How does an antibody grip a surface where hydrophobic side chains lie among charged residues and exposed loop backbone? It must cover the greasy groups while finding partners for the polar ones it takes away from water. That is the problem at this site on ribosomal protein L25 (general stress protein Ctc) from Armatimonas.

Target sequence: MENQPIPATLRAKHTHGALTRMRQSGQTAVSLSGKGMVPISLYIATADLESALLGKFGEEVQMTIGYDGTDYLTKLAQVDRHPISREIMTVSLQKLD

Starting antibody Fv: VH: EVQLVQSGAEVKKPGSSVKVSCKASGGIFNRYMISWVRQAPGQGLEWMGVIVLLDGTTNYAQKFQGRVTITADESTSTAYMELSSLRSEDTAVYYCARASIIEYKLAYWGQGTLVTVSS VL: NFMLTQPHSVSESPGKTVTISCTRSSGSIDDLIVQWYQQRPGSAPTTVIYENKKRPSGVPDRFSGSIDSSSNSASLTISGLKTEDEADYYCQSLESGEYIYVFGGGTKLTVL

Computed backbone of the complex, before any changes:
């Protein structure tokens, strides 16, 4: 079974209103971390995140993200949802080696 | 193909400044970081500093803090390292090297620029 | 702030195996991601190992990397030594959570 990598785009950290605009355009804020890493701010298509989460209740969620022609295996560390709308607000991923 | 092409060798007097350029080709410029690493004759590699190209954030080695400035120009895909208040101990080959923001290996290196400081 | 300490030189005969150590001065080596570079005279360095043990494309599998928690060190092992392996070798890592690069002092490998 091959998983197609989910494309990721680097994002600047200072964009409060930009996060809402990007979600409205189908992009979700993602933080990528890992052992010995500086945390990286990314955008990932909301549809790809929702597809990766579909049916994953209580399970470890892994996803492969693609950046600059390289694929990175990650696991889902946290999903922050709006308390009322349940929209995904941010996602934290941990890079696996 | 990824290439980092540096400016040519320089001879400088003590107390002056030098600015070395590093033109990057291959890939989207703002996806990367550029580090500057020097090597004095017969000595090891010494990291000087880095620039994150997306937002211009820099970090400098404590030894060079106050003397080094690293900048970049996206329109020309070029990074610069300026070292001021030169001393004879600054005679070295200066390298630029590129890493992706996610991976920390210095995957691509420039050819090196010899800077000679003599009175 | 920490240092990475390497032996100044090592030597070995063609066909044999050599190991170059890289010891972390303070804090645990297990918190670091270690890279290794090869530098031949007159040339810029090239990566031979990254992320502790991964090889870039084109690097022969006789180059391997490892981490030893008990000695608080990383190691580069080169088996089946060839004369072309004669070079300087540097380990490198980052301070945790920052883009601050730390290099070892370098090791001259002589292949006799």
């Amino acid at each position: 079974m091959e998983n197609q990598p989910i494309p990721a785009t680097l994002r600047a950290k200072h964009t409060h209103g930009a996060l809402t605009r990007m979600r409205q355009s189908g992009q979700t804020a993602v933080s990528l971390s890992g052992k010995g890493m500086v945390p990286i701010s990314l955008y990932i298509a909301t549809a790809d995140l929702e597809s990766a989460l579909l049916g994953k209740f209580g399970e470890e969620v892994q996803m492969t993200i693609g950046y600059d022609g390289t694929d990175y295996l990650t696991k889902l560390a946290q999903v922050d949802r709006h308390p009322i709308s349940r929209e995904i607000m941010t996602v934290s991923l941990q890079k696996l080696d | 193909e990824v290439q980092l092409v540096q400016s040519g060798a320089e001879v400088k007097k003590p107390g002056s400044s030098v600015k070395v350029s590093c033109k990057a080709s291959g890939g989207i410029f703002n996806r990367y970081m550029i580090s500057w690493v020097r090597q004095a004759p017969g000595q090891g590699l010494e990291w000087m500093g880095v620039i994150v190209l997306l937002d211009g954030t820099t970090n400098y080695a404590q030894k060079f803090q106050g003397r080094v400035t690293i900048t970049a120009d996206e329109s020309t895909s070029t990074a610069y390292m300026e070292l001021s208040s030169l001393r004879s101990e600054d005679t070295a080959v200066y390298y630029c090297a590129r890493a992706s923001i996610i991976e920390y290996k210095l995957a691509y290196w420039g050819q090196g620029t010899l800077v000679t400081v003599s009175s | 702030n920490f240092m990475l300490t390497q032996p100044h030189s090592v030597s070995e005969s063609p066909g044999k195996t050599v190991t170059i150590s890289c010891t972390r001065s303070s804090g645990s080596i297990d918190d670091l991601i270690v890279q290794w570079y090869q530098q031949r005279p007159g040339s810029a360095p090239t990566t031979v190992i990254y992320e502790n043990k991964k090889r870039p494309s084109g690097v022969p599998d006789r180059f391997s990397g490892s981490i030893d928690s008990s000695s608080n060190s990383a190691s580069l092992t080169i088996s089946g030594l060839k004369t072309e392996d004669e070079a300087d070798y540097y380990c490198q890592s980052l301070e945790s959570g920052e883009y601050i690069y730390v290099f070892g002092g370098g090791t001259k490998l002589t292949v006799l």

All structures and outcomes here are computed predictions, and none has been confirmed by experiment. Numbering runs sequentially along each chain. Each variant is built on and compared with the baseline, the best design so far.

What does valine do in place of heavy-chain Tyr104, in CDR-H3?

Result: The variant scores below the baseline. Tyrosine rests against target Met37 and hydrogen-bonds to the backbone of Val38. Valine has no reliable predicted placement, but its shorter reach and missing hydroxyl probably account for the loss.

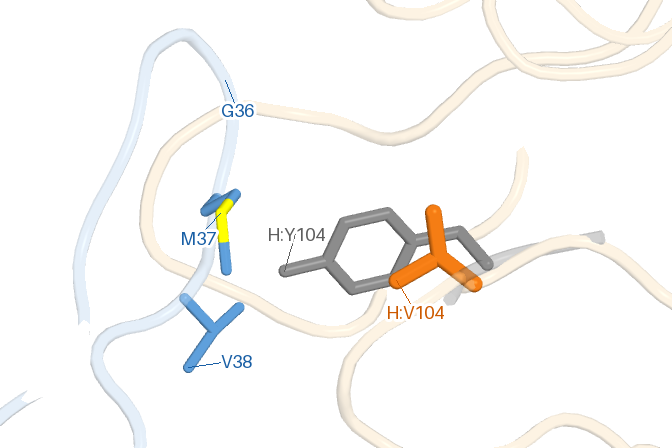
Valine (orange) in place of heavy-chain Tyr104 (gray), overlaid on the baseline pose, with target Gly36, Met37 and Val38 (blue). The close-ups each come from a single predicted structure, whose polar contacts are dashed; the text goes by what most predictions agree on, which may be fewer bonds.

Does isoleucine in place of heavy-chain Leu54, in CDR-H2, make a difference?

Result: Computed binding goes up sharply, and this becomes the baseline. Both isomers lie against target Leu10 and Ala12, so the contacts alone do not explain the gain. Branching closer to the backbone may fit this loop better.

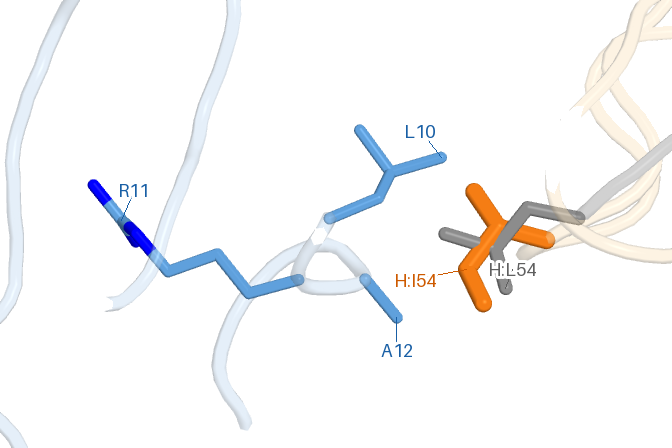
Isoleucine in place of heavy-chain Leu54, with target Leu10, Arg11 and Ala12.

What follows from threonine in place of heavy-chain Ile102, phenylalanine in place of heavy-chain Tyr104 and tyrosine in place of light-chain Asp30?

Result: The variant is predicted to bind far more weakly, and its pose is uncertain. Threonine brings a hydroxyl to where isoleucine meets target Ile40, Tyr67 and Tyr72, while phenylalanine lacks the hydroxyl that bonds to target Val38. Either could be costly, as could disturbing the backbone hydrogen bond from light-chain Asp30 to target Lys35.

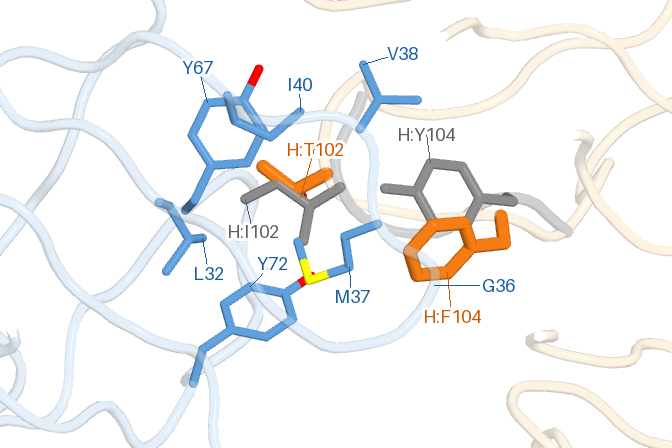
Threonine and phenylalanine in place of heavy-chain Ile102 and Tyr104, overlaid on the baseline pose near target Val38, Ile40, Tyr67 and Tyr72.

How does phenylalanine fare in place of heavy-chain Asp55, in CDR-H2?

Result: It comes out far behind in the prediction. Aspartate only grazes target Ala12 and Lys13, and the variant cannot be placed with confidence, so the cause is unclear. This edge may prefer a small, negatively charged residue.

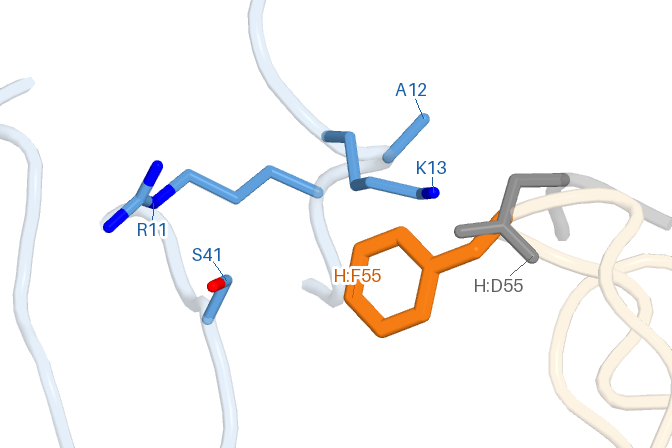
Phenylalanine in place of heavy-chain Asp55, overlaid on the baseline pose near target Ala12 and Lys13.

What if the heavy chain takes phenylalanine in place of Ile54, leucine in place of Asp55 and tyrosine in place of Ser100?

Result: Computed binding drops steeply, with no dependable pose. Rings replace both the isoleucine against target Leu10 and Ala12 and the serine that skims target Tyr67, while leucine removes a charge. Crowding is plausible, though no single change can be blamed.

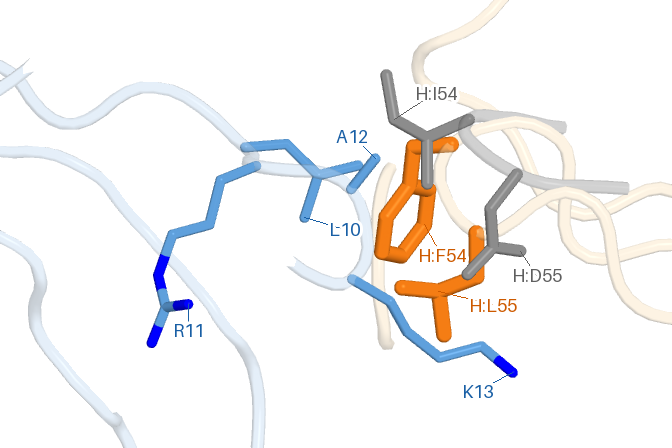
Phenylalanine and leucine in place of heavy-chain Ile54 and Asp55, overlaid on the baseline pose near target Leu10, Ala12 and Lys13.

And glutamine in place of Ile54, alanine in place of Ser100 and aspartate in place of Glu103, all in the heavy chain?

Result: The variant scores far below the baseline, and its placement is unresolved. Glutamine makes a hydrophobic contact position polar, and aspartate may be too short to keep glutamate's hydrogen bond to target Tyr72. The serine has little contact to lose.

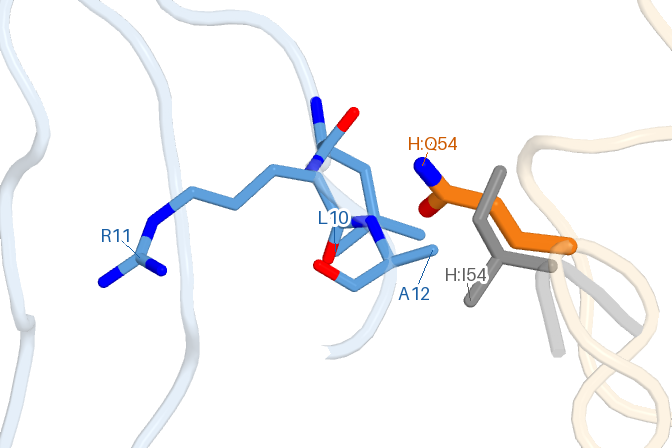
Glutamine in place of heavy-chain Ile54, overlaid on the baseline pose near target Leu10 and Ala12.

What comes of alanine in place of heavy-chain Asp55, with leucine in place of both light-chain Ile33 and Tyr99?

Result: Together they are predicted to destabilize the complex greatly. In the baseline, the isoleucine in CDR-L1 covers target Gly36, and the tyrosine in CDR-L3 covers target Val38. Leucine may have the wrong shape for this loop, but there is no trustworthy pose to show it.

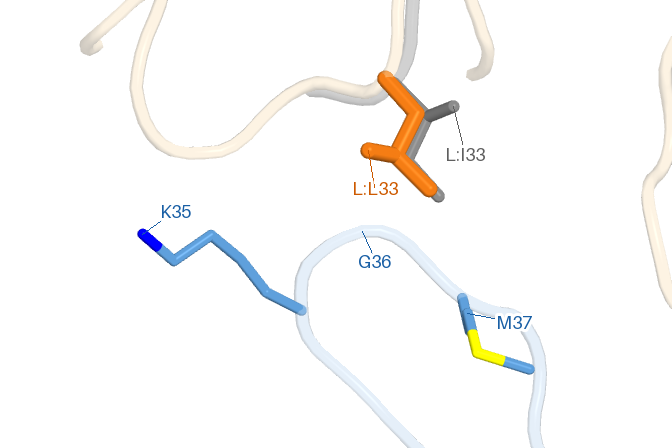
Leucine in place of light-chain Ile33, overlaid on the baseline pose near target Lys35, Gly36 and Met37.

How about asparagine in place of heavy-chain Asp55, histidine in place of light-chain Ile33 and phenylalanine in place of light-chain Tyr99?

Result: Computed binding again falls a long way, and the pose is uncertain. The variant loses a charge near target Lys13, gains a polar ring near Gly36 and drops a hydroxyl near Val38. Their effects cannot be separated.

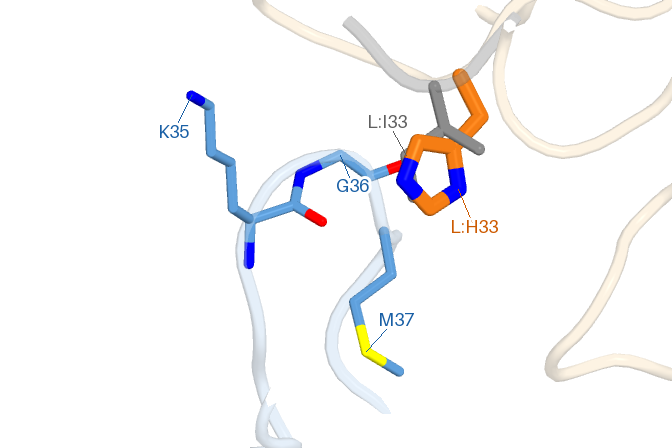
Histidine in place of light-chain Ile33, with target Lys35, Gly36 and Met37.

What happens with asparagine in place of heavy-chain Arg31, leucine in place of heavy-chain Ile101 and tyrosine in place of light-chain Ile33?

Result: The variant is predicted to bind more tightly, and all three changes enter the baseline. Asparagine, in CDR-H1, keeps a backbone hydrogen bond to target Tyr67 but gives up arginine's packing and its salt bridge to target Asp68. Leucine holds target Leu10 and Ile40 while leaving Tyr67. Tyrosine trades target Gly36 for Lys35 and Asp97, hydrogen-bonding to the latter, which may offset those losses.

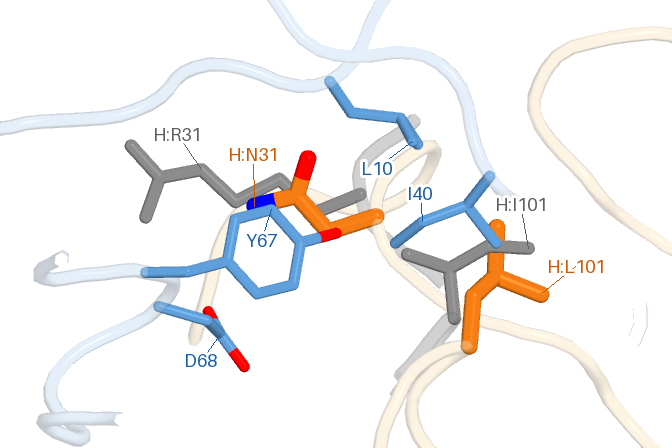
Leucine and asparagine in place of heavy-chain Ile101 and Arg31, with target Leu10, Ile40, Tyr67 and Asp68.

What does methionine do in place of light-chain Tyr99?

Result: It scores far below the baseline. Tyrosine leans on target Val38, whereas methionine makes no lasting contact with the target. A rigid ring probably presents a steadier surface than a flexible chain.

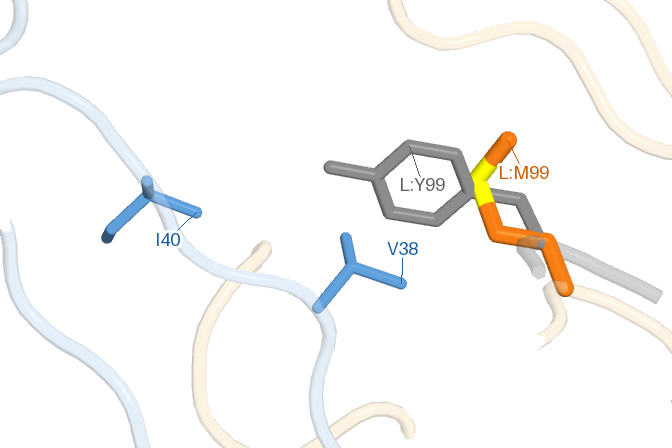
Methionine in place of light-chain Tyr99, with target Val38 and Ile40.

How does the design respond to tyrosine in place of heavy-chain Asn31, arginine in place of light-chain Tyr33 and histidine in place of light-chain Tyr99?

Result: It comes out ahead in the prediction and becomes the baseline. Where asparagine offers only a backbone bond, the new tyrosine nestles against target Leu10, Tyr67 and Asp68 and hydrogen-bonds to the Leu10 backbone. Arginine forms a salt bridge with target Asp97, bonds to the Lys35 backbone and lies along Gly36 and Met37, although it approaches the like charge of Lys95. Histidine keeps a ring on target Val38. The broader contact plausibly explains the gain, which belongs to the set.

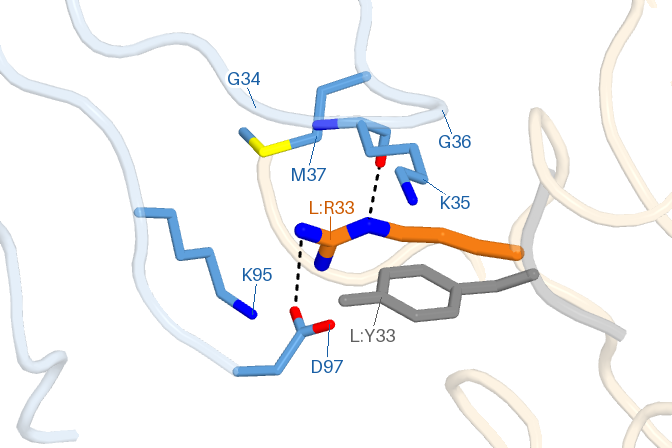
Arginine in place of light-chain Tyr33, with target Lys35, Gly36, Met37, Lys95 and Asp97.

What about glutamine in place of heavy-chain Tyr31?

Result: Computed binding goes down sharply. Glutamine still bonds to the target's Leu10 backbone, but no longer packs against Tyr67 or Asp68. Heavy-chain Tyr32 and Glu103 also lose their hydrogen bonds, and a new salt bridge from heavy-chain Arg98 to target Asp68 does not compensate. The ring seems to help seat the wider interface.

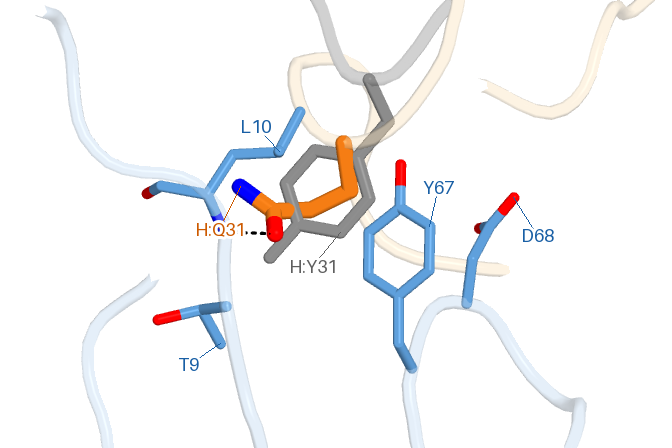
Glutamine in place of heavy-chain Tyr31, with target Thr9, Leu10, Tyr67 and Asp68.

Where do asparagine in place of heavy-chain Tyr31, proline in place of heavy-chain Glu103 and tyrosine in place of light-chain Arg33 lead?

Result: The variant is predicted to bind much more weakly. Asparagine forfeits the ring's packing, and proline only brushes target Tyr72, without glutamate's hydrogen bond. Tyrosine bonds to target Lys95 and Asp97 but cannot form a salt bridge. These losses appear to outweigh new contacts, including a backbone bond from heavy-chain Ile102 to target Tyr72.

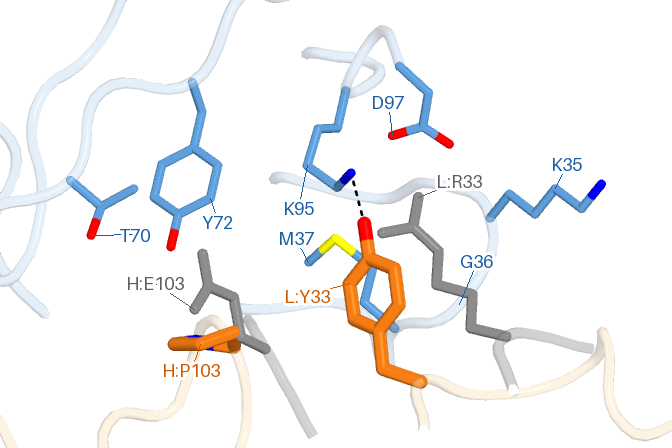
Tyrosine in place of light-chain Arg33 and proline in place of heavy-chain Glu103, with target Tyr72, Lys95 and Asp97.

What is the effect of tryptophan in place of heavy-chain Tyr32, isoleucine in place of heavy-chain Tyr104 and leucine in place of light-chain Arg33?

Result: The variant falls far behind in the prediction. Tryptophan loses the hydrogen bond to target Asp68, isoleucine lets go of target Met37 and Val38, and leucine touches target Lys35 with no bridge to Asp97. Hydrophobic surface seems a poor substitute for these polar partners.

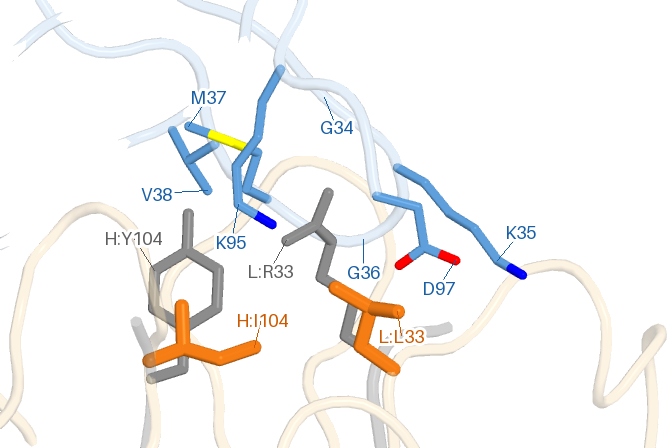
Leucine in place of light-chain Arg33 and isoleucine in place of heavy-chain Tyr104, with target Lys35, Met37, Val38 and Asp97.

What if the heavy chain carries threonine in place of Tyr31, lysine in place of Tyr32 and tryptophan in place of Ile102?

Result: The changes are predicted to destabilize the complex severely, and no clear pose emerges. Both rings beside target Asp68 are gone, and tryptophan may be too large for isoleucine's space among target Leu32, Ile40, Tyr67, Tyr72 and Lys95.

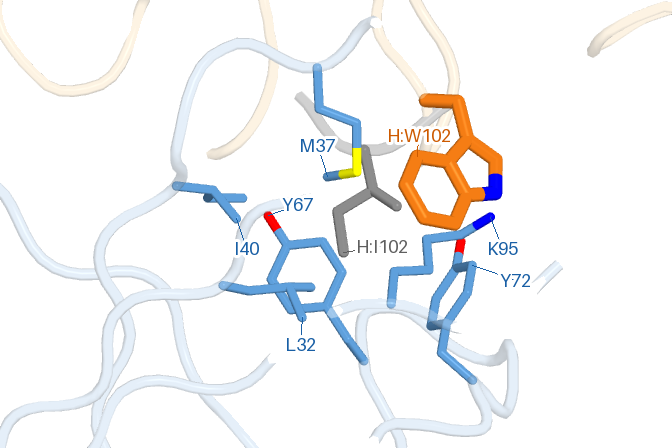
Tryptophan in place of heavy-chain Ile102, overlaid on the baseline pose near target Leu32, Ile40, Tyr67 and Tyr72.

How do leucine in place of heavy-chain Ile102, lysine in place of light-chain Asp31 and phenylalanine in place of light-chain His99 fare?

Result: The variant scores far below the baseline, with its placement in doubt. Leucine shifts the branching against the target's strands, lysine reverses a charge near target Lys35, and phenylalanine makes the ring on target Val38 nonpolar. Any of these might contribute.

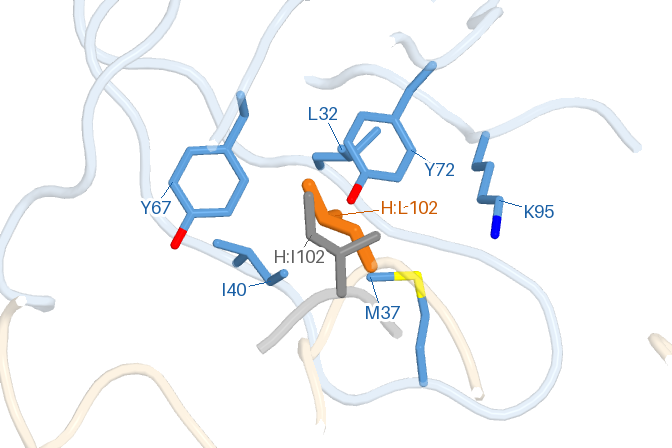
Leucine in place of heavy-chain Ile102, with target Leu32, Ile40, Tyr67 and Tyr72.

What follows from methionine in place of heavy-chain Tyr31, glutamate in place of light-chain Asp30 and methionine in place of light-chain Glu98?

Result: Computed binding drops heavily, leaving no reliable pose. The original light-chain residues only skim target Lys35 and Val38, so the loss of the well-packed tyrosine is a plausible cause, though it is not isolated here.

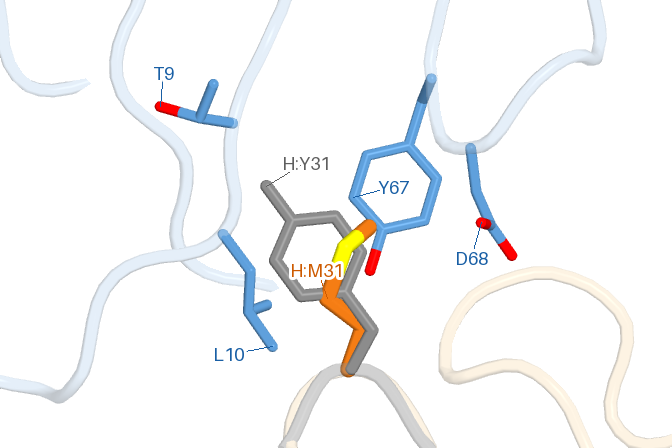
Methionine in place of heavy-chain Tyr31, overlaid on the baseline pose near target Leu10, Tyr67 and Asp68.

What happens with valine in place of heavy-chain Ile102 and tyrosine in place of both light-chain Asp31 and Arg33?

Result: The variant scores about level with the baseline, which is retained. Valine keeps target Tyr67, Tyr72 and Lys95 but loses Leu32 and Ile40. Light-chain Tyr33 replaces the salt bridge to target Asp97 with a hydrogen bond, light-chain Tyr31 hardly reaches the target, and light-chain Leu32 picks up target Gly36. Valine may be tolerated because it branches as isoleucine does.

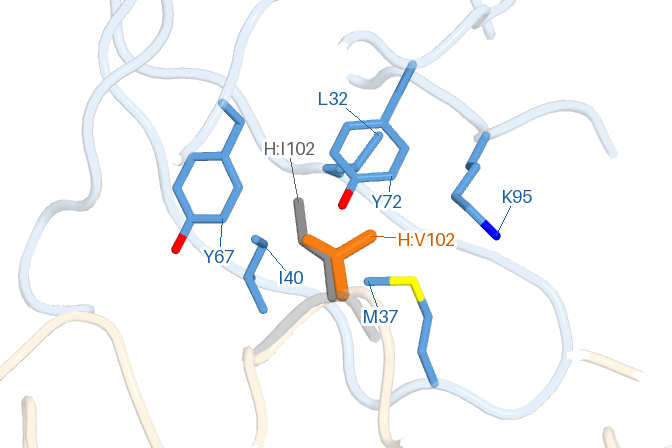
Valine in place of heavy-chain Ile102, with target Leu32, Ile40, Tyr67, Tyr72 and Lys95.

The best design overall carries heavy-chain Tyr31, Ile54 and Leu101 with light-chain Arg33 and His99. It is predicted to bind far more tightly than the start, through a confidently modelled interface.

Final sequence: VH: EVQLVQSGAEVKKPGSSVKVSCKASGGIFNYYMISWVRQAPGQGLEWMGVIVLIDGTTNYAQKFQGRVTITADESTSTAYMELSSLRSEDTAVYYCARASLIEYKLAYWGQGTLVTVSS VL: NFMLTQPHSVSESPGKTVTISCTRSSGSIDDLRVQWYQQRPGSAPTTVIYENKKRPSGVPDRFSGSIDSSSNSASLTISGLKTEDEADYYCQSLESGEHIYVFGGGTKLTVL

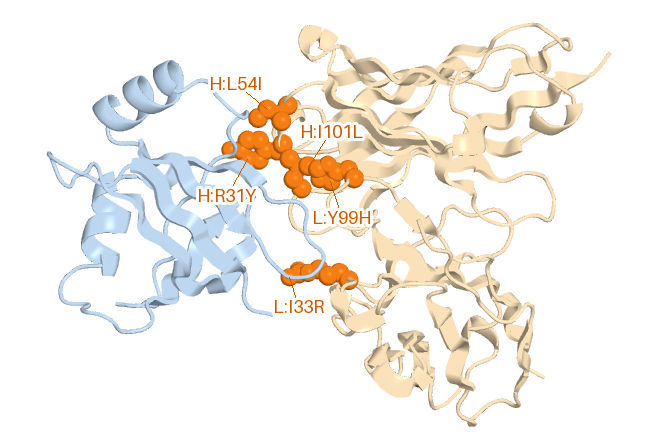
The whole final complex, with the target pale blue, the binder pale orange and side chains that differ from the start as orange spheres.

What, then, does this target want from a binder? The predictions favor branched aliphatic side chains on its hydrophobic patches: heavy-chain Ile54 on target Leu10 and Ala12, heavy-chain Leu101 on target Leu10 and Ile40, and isoleucine, or perhaps valine, at heavy-chain 102 against target Tyr67 and Tyr72.

Around these, they favor residues that both pack and hydrogen-bond. Heavy-chain Tyr31, Tyr32, Glu103 and Tyr104 serve the target's Leu10 backbone, Asp68, Tyr72 and Val38 backbone, respectively. Light-chain 33 does best with a long donor, arginine or tyrosine, that reaches target Asp97, and light-chain 99 with a polar ring, histidine or tyrosine, on target Val38.

Single changes argue against giving up the rings at heavy-chain 31 and 104 or light-chain 99, and against phenylalanine in place of heavy-chain Asp55. Less certainly, because those changes come in groups, the predictions also disfavor bulky or polar residues at heavy-chain 54 and 102.